# A minibinder against a DUF3037 domain-containing protein

The target is a DUF3037 domain-containing protein from Hyphomicrobiales.

Target sequence: MIRESQGYFSLVQYSEFPERAEFVNIGVIVFAHASVFVKFSHSPRRAEQAFKIHLGNHFQHLKESMEGRLRYEFGNGWDREKIEKFIGLRSGKVRLSPVRSVLVKDPEKLVSELFEKLVGEVPSSPRGQRLSTKLAQAFRSNGVEDFLVKPDPVHLSGGVKIEVPFAYQNGVFNLIDAVSLAGDPDKALNRVSPHMIEGELLYQETALDRPARLVVVGDDAQAQDAEFVNMIAEQMDRHHVRFYTLNEIEPLVRDIRQNYVLHR

Starting binder sequence: SGLEVEVLKINDDGSLTFKIRDLNSGKVRTAFALLPRTEEDKDKPKIYAYATKSDDGKTKYLIKIVIDLSGKVTIDIEELPN

Modelled complex:
């Protein structure tokens, strides 16, 4: 029968510039039941975003080396003094936070709970950011990137905020964003539904003053089928959203190019 | 054990580059281990530790690599509970 017992935890932290004392959490260590339990983020994304660097396979080696060291040092037991000494000897790009006391019943569950609370997993790639890069490349390849601007965020009723990477003017202020149509139709619909709401609100709230419109470019490279894409396009139109696909972006490019010349 | 390990070099920052061969899959990968303790005396052996899984994911290993002051390499590989 195992009850709560005295244990400790520490955070594994990364910095590209440790001399600035700016660290991000990448893992949790729990010391319990004369053993050690660790959990690391799967993705280097948090550290890469924070420090504007690329870690690649280096991140995996950091995790495996740190886990190996912890198991070598503490796999057969620990005490607080040994843990504190170990932490004090760590410096450089990977460090451990000061140890904190905790009551431990189930160490594997606790390490997971502490990870979710104190570290959390950043998705490997925010779809909007990757798609905005694909969209930028499409505009660049078609010679219209310089005709576009990065608009200020638009604030609408109910706390709704529209932040998009591109905009242009053709008598209506066009706010351009991208969305993935990949995968299961239910999941793809969940990704596009907010844009329908945003488009409706934008149209209604700007129609009488300075007309604005949401433009959505769907990445249809991995879409289930054309019937689904057509249904999305129809729903976008009903909600006052102009809809294009990356595979057929030429009408949008033409509109940008023609109206840049006319409205310059 | 199910792995074969070969030390390749000690890097300028004190980290260790080495190869891991999975004897079941035959696959080889290059890995590196973090520095020993940053306050460790240069007059002591360097001890590197690395925890990894077999290619099929079924076995977890602890690799210990000791490089003494003469440069002699000793490698110990231990299976860990999953």
């Amino acid at each position: 029968m195992i009850r709560e017992s005295q244990g400790y935890f520490s955070l594994v932290q990364y910095s590209e510039f440790p001399e600035r004392a700016e660290f991000v959490n990448i893992g949790v260590i729990v010391f319990a039941h004369a053993s050690v339990f660790v959990k690391f983020s799967h993705s280097p994304r948090r550290a890469e975003q924070a420090f504007k660097i690329h870690l690649g396979n280096h991140f995996q080696h950091l995790k495996e080396s740190m886990e190996g060291r912890l198991r070598y040092e503490f796999g057969n037991g620990w005490d607080r003094e040994k843990i504190e000494k170990f932490i004090g000897l760590r410096s450089g790009k990977v460090r451990l936070s000061p140890v904190r006391s905790v009551l431990v019943k189930d160490p594997e569950k606790l390490v997971s709970e502490l990870f979710e609370k104190l570290v959390g997993e950043v998705p490997s790639s925010p779809r909007g950011q990757r798609l905005s890069t694909k969209l930028a490349q499409a505009f660049r390849s078609n010679g219209v990137e310089d005709f576009l601007v990065k608009p200020d965020p638009v604030h609408l009723s109910g706390g709704v905020k529209i932040e998009v990477p591109f905009a242009y003017q053709n008598g209506v202020f066009n706010l351009i964003d991208a969305v993935s149509l990949a995968g299961d139709p239910d999941k793809a619909l969940n990704r596009v539904s907010p844009h329908m709401i945003e488009g409706e609100l934008l149209y209604q709230e700007t129609a009488l003053d300075r007309p604005a419109r949401l433009v959505v470019v769907g990445d249809d490279a991995q879409a289930q089928d054309a019937e689904f894409v057509n249904m999305i396009a129809e729903q976008m139109d009903r909600h006052h959203v102009r809809f294009y696909t990356l595979n057929e972006i030429e009408p949008l490019v033409r509109d940008i190019r023609q109206n840049y010349v006319l409205h310059r | 054990s199910g792995l074969e390990v070969e030390v390749l070099k000690i890097n300028d920052d004190g980290s260790l580059t080495f190869k891991i061969r999975d004897l079941n899959s035959g696959k080889v990968r290059t890995a590196f281990a973090l520095l020993p303790r940053t306050e460790e005396d240069k007059d002591k052996p360097k001890i590197y530790a690395y925890a990894t899984k077999s290619d099929d994911g079924k076995t977890k290993y602890l690799i210990k690599i000791v490089i003494d002051l003469s440069g002699k390499v000793t490698i110990d590989i231990e299976e860990l509970p999953n």

Every structure and binding outcome here is a computational prediction, not an assay result.

## The sheet facing target Gly68

Glu39Lys and Ala49Glu, placed together in the starting binder, shift predicted binding very unfavorably. Binder Glu39 has no stable partner, whereas Ala49 rests against Gly68 in a target helix. The candidate cannot be placed reliably on the target. Burying a carboxylate against the helix is a plausible cause, though the swaps are not tested separately.

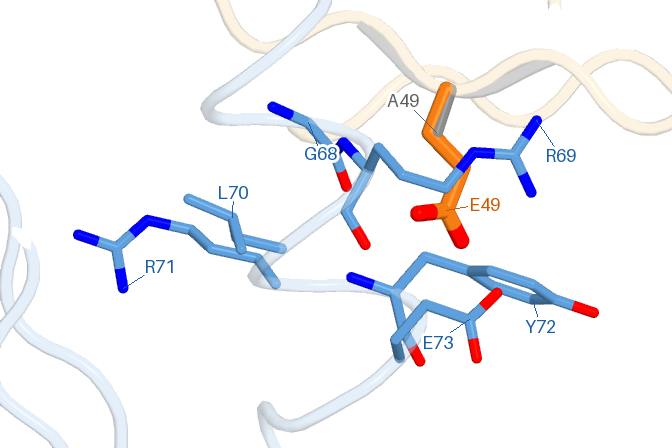
Ala49Glu overlaid on the earlier pose near target Gly68, Arg69 and Tyr72, with the old side chain gray, the new one orange and target residues blue. These views use one predicted model apiece and draw its polar contacts as dashes; a bond that most other predictions lack is treated as absent in the text.

If Ala49Val goes ahead, the starting design is expected to remain by far the better binder. Valine keeps target Gly68 and reaches Arg69 and Tyr72, but binder Thr38 loses a hydrogen bond to target Leu89, and binder Lys60 its salt bridge to target Glu67. The branched side chain may be too bulky where sheet meets helix.

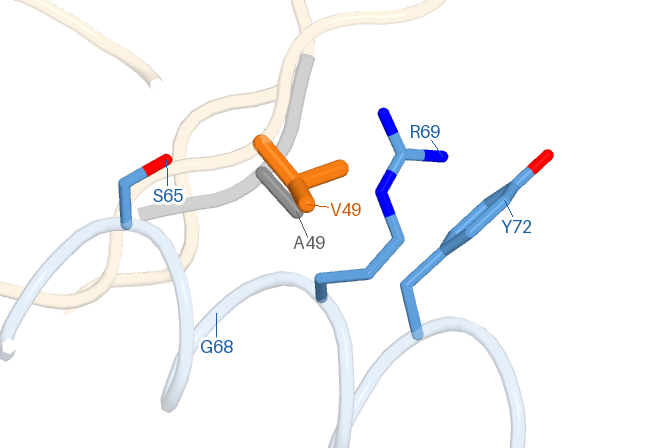
Ala49Val beside target Ser65, Gly68, Arg69 and Tyr72.

## The loop and its neighboring strands

Pro36Phe renders the binder more potent in the prediction. Proline only grazes target Arg69 and Arg90, while phenylalanine settles against Met66, Arg69, Leu89 and Ser91, probably filling a partly nonpolar hollow. The pose shifts, and the backbones of binder Leu35 and Arg37 gain hydrogen bonds to target Ser91 and Arg90, respectively. The bonds lost with Ala49Val disappear here too, so neither seems essential. This candidate becomes the current lead.

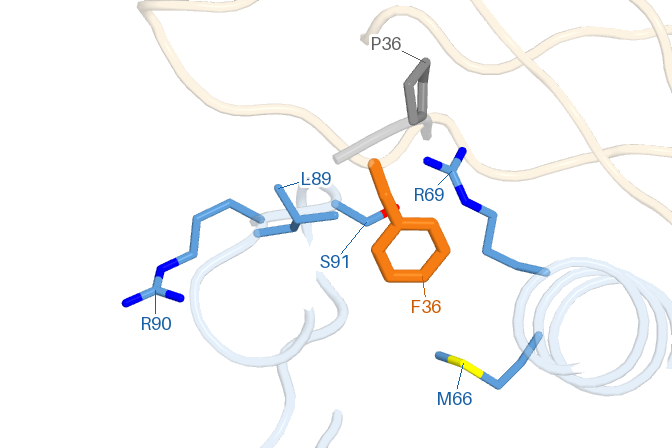
Pro36Phe among target Met66, Arg69, Leu89 and Ser91, with the old binder overlaid on the new pose.

Leu35Glu and Leu62Met, placed in the current lead, shift modelled binding unfavorably. Binder position 35 keeps its backbone bond to target Ser91. Binder Leu62 touches target Gly68 and Arg71, but methionine retains only Arg71. Either the reduced packing or the new charge could be responsible.

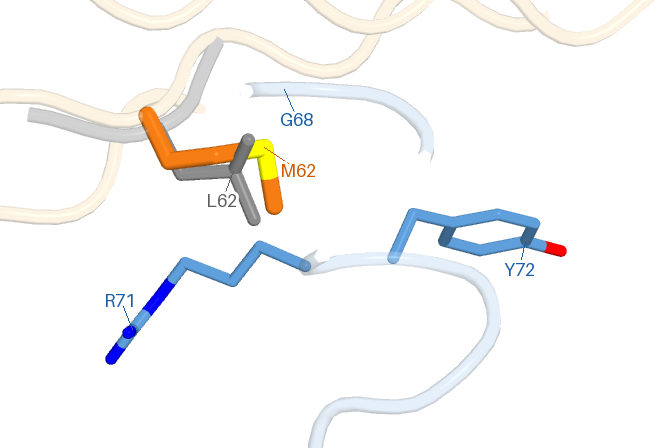
Binder Leu62Met near target Gly68, Arg71 and Tyr72.

If Ala31Gly and Arg37Lys are made, the current lead is predicted to stay ahead. Binder position 31 hardly meets target His61 either way, while lysine loses the backbone hydrogen bond between binder Arg37 and target Arg90. That loss may matter, as may the flexibility glycine brings to a strand.

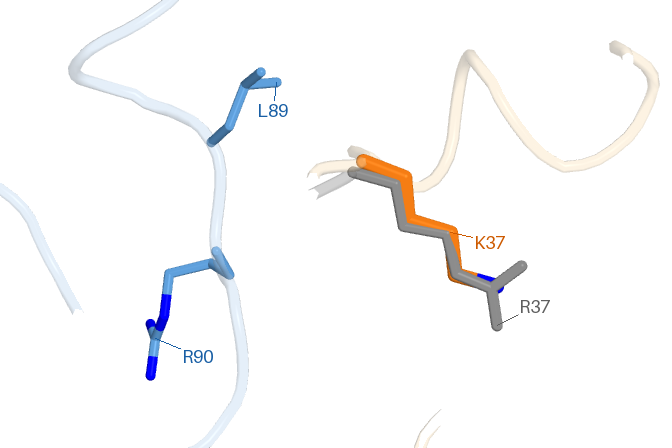
Arg37Lys beside target Leu89 and Arg90.

Leu34His makes the binder far less potent, as computed. Leucine lies against target Ser65 and Val94, with a backbone hydrogen bond to Ser65; with histidine, no dependable bound arrangement emerges. A polar, rigid ring probably fits poorly in a space suited to an aliphatic chain.

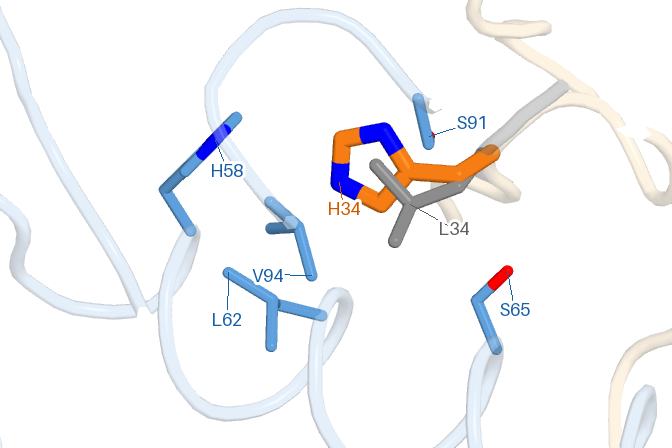
Leu34His overlaid on the earlier pose near target Leu62, Ser65 and Val94.

Introducing Lys27Thr and Leu35Gln into the current lead moves predicted binding unfavorably. Binder position 27 goes from no lasting contact to brushing target Arg257 and Val261, and position 35 again keeps its backbone bond to target Ser91. These contacts do not explain the decline.

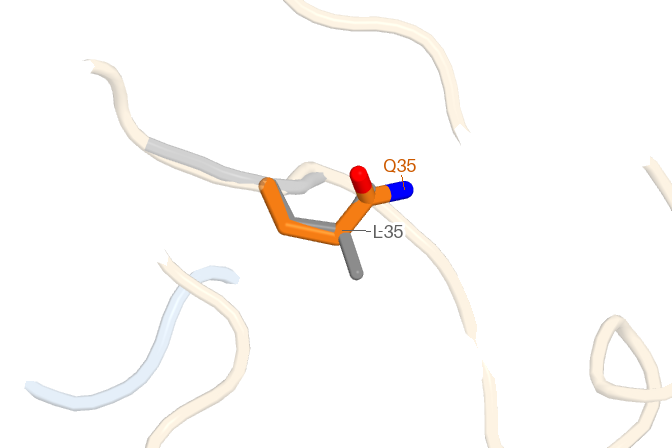
Leu35Gln, with the old binder overlaid on the new pose and no target residue near enough to draw.

## The strand beside target His61

Should Phe32Ser and Lys64Met go ahead, the current lead is expected to be much the stronger binder. Binder Phe32 covers target His58 and His61, and binder Lys64 lies along target Tyr72. The candidate has no trustworthy placement. Serine offers little packing surface, but the methionine may also contribute.

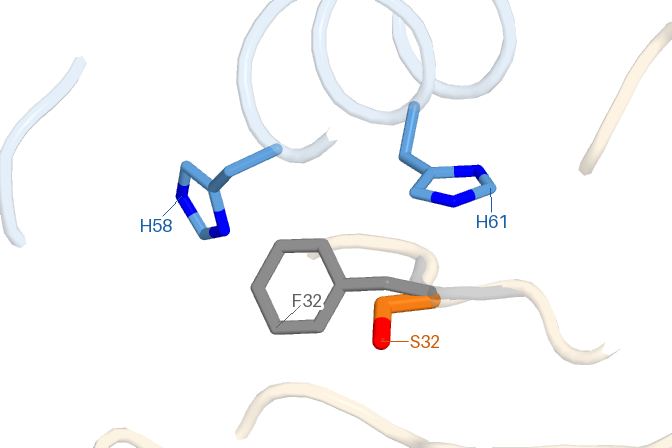
Phe32Ser overlaid on the earlier pose beside target His58 and His61.

Ala33His sharply lowers the binder's predicted potency. Alanine scarcely reaches target Ser65, whereas histidine presses against it. The pose shifts, separating binder Phe32 from target His58 and binder Phe36 from target Arg69, and breaking the bond from binder Leu35 to target Ser91. The larger residue seems to push its neighbors out of register.

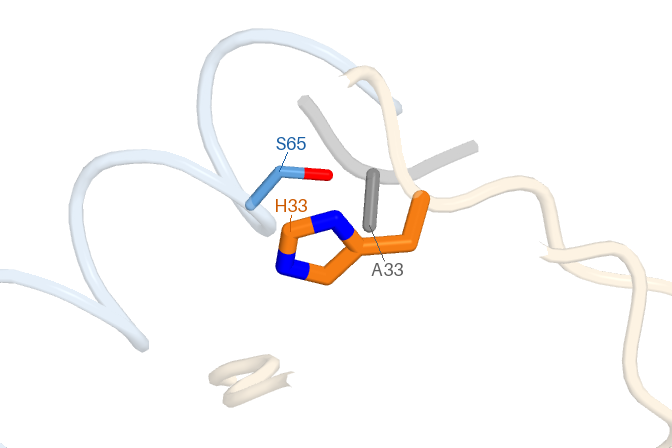
Ala33His beside target Ser65.

Phe32Val and Thr38Asn, placed in the current lead, shift computed binding favorably. Valine gives up target His58 but stays against His61, and its backbone now hydrogen-bonds to His61 and Ser65. Asparagine only skims target Gly88 and Leu89, where threonine sits against Leu89. Binder Phe36 also gains a backbone bond to target Arg69. Valine suits strands and may let this one approach more closely, though neither swap is isolated. Both are carried forward.

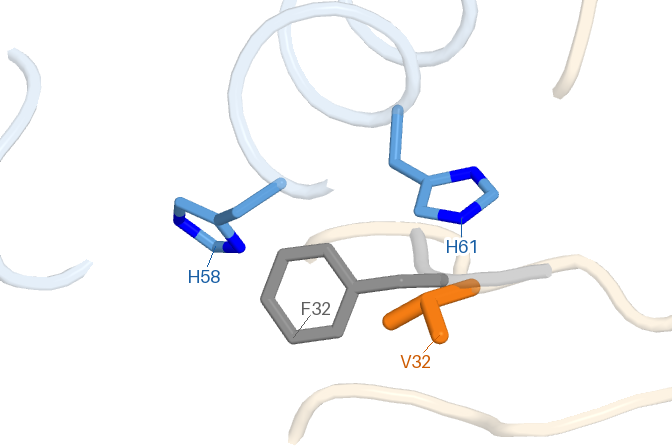
Phe32Val beside target His58 and His61.

## The surfaces around target Tyr72 and Leu89

If Ile47Leu and Ala49Ile are adopted, the current lead is predicted to remain the better binder. Binder position 47 keeps target Tyr72 but loses its backbone bond to Arg69. Isoleucine at 49 adds target Tyr72 to its Gly68 and Arg69 contacts. As with valine there, the extra contact may reflect crowding, although the leucine could share the cost.

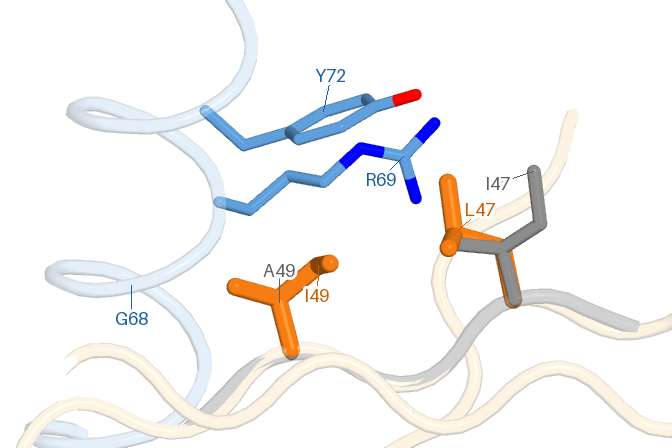
Ala49Ile and Ile47Leu near target Gly68, Arg69 and Tyr72, with the old binder overlaid on the new pose.

Arg37Gln and Asn38Arg together render the binder more potent in the model. Glutamine preserves the backbone bond to target Arg90. Arginine at 38 extends along target Lys85, Gly88 and Leu89, replacing asparagine's glancing contact. Its long chain may supply useful packing, while removing the charge at 37 may ease repulsion from target Arg90. Both swaps join the current lead.

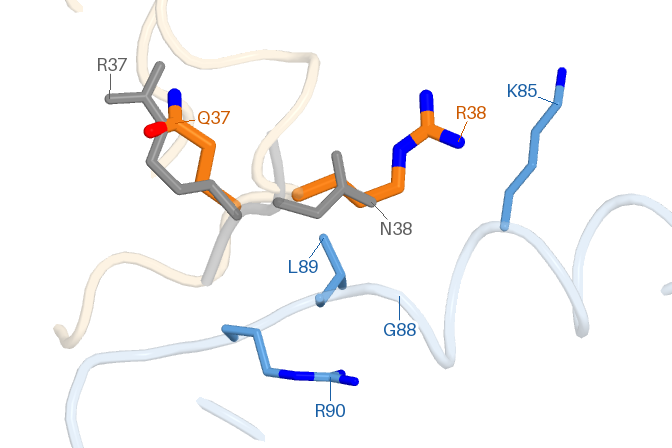
Asn38Arg and Arg37Gln near target Lys85, Gly88, Leu89 and Arg90, with the old binder overlaid on the new pose.

Phe36Val, set into the current lead, shifts predicted binding very unfavorably. Phenylalanine spans target Ser65, Met66, Leu89, Ser91 and Val94. Valine keeps the backbone bond to target Arg69 but lies against only Arg69 and Leu89. Nonpolar character alone appears insufficient without the ring's size and reach.

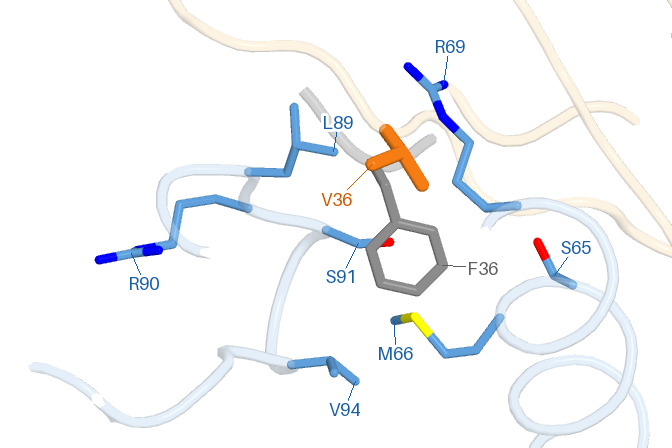
Phe36Val among target Ser65, Met66, Arg69, Leu89, Ser91 and Val94.

If Arg38Asn and Ile47Glu go ahead, the current lead is expected to bind better than the candidate. Asparagine loses target Lys85 and keeps only faint contact with Gly88 and Leu89. Glutamate stays against target Tyr72 and adds a hydrogen bond to it. The result fits a useful role for binder Arg38, but the cost of partly burying glutamate could also explain it.

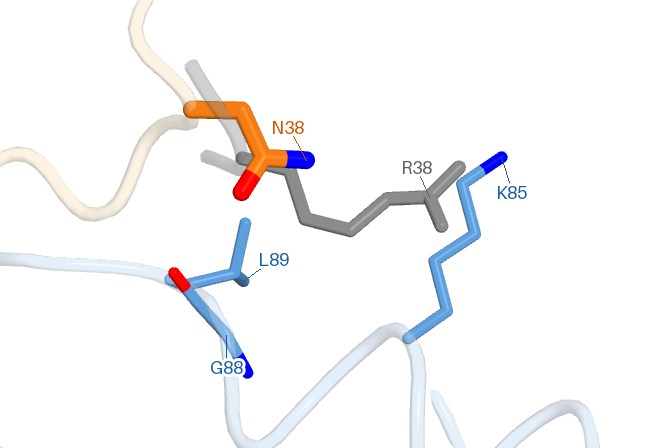
Arg38Asn beside target Lys85, Gly88 and Leu89.

## The assembled interface

The best design carries Phe32Val, Pro36Phe, Arg37Gln and Thr38Arg relative to the start. It is predicted to bind far better than the starting binder, and its interface is modelled with confidence.

Final binder sequence: SGLEVEVLKINDDGSLTFKIRDLNSGKVRTAVALLFQREEDKDKPKIYAYATKSDDGKTKYLIKIVIDLSGKVTIDIEELPN

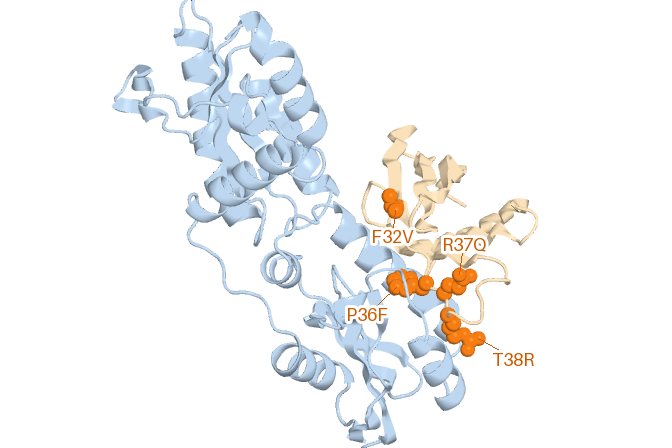
The final complex, with the target pale blue, the binder pale orange and side chains that differ from the start as orange spheres.

The predictions favor a binder that lays its sheet along the target helix from His61 to Tyr72 and fits a loop between that helix and target Leu89 to Val94. In the binder's loop, they favor aliphatic leucine at 34 and a large aromatic ring at 36. Paired swaps also support, less directly, compact valine at 32, neutral glutamine at 37 and long-reaching arginine at 38.

Backbone hydrogen bonds from binder positions 34 to 37 secure the modelled loop. On the sheet, binder Tyr50 and Ala51, which are never varied, hydrogen-bond to target Glu64, while binder Ile47, Leu62 and Lys64 offer hydrocarbon surface to target Tyr72.

The predictions favor keeping small alanines at binder positions 33 and 49, where bulkier residues can add contacts yet fare worse. They disfavor histidine at 34, a shorter side chain such as valine at 36 and, more tentatively, serine at 32 or a polar replacement for Leu35.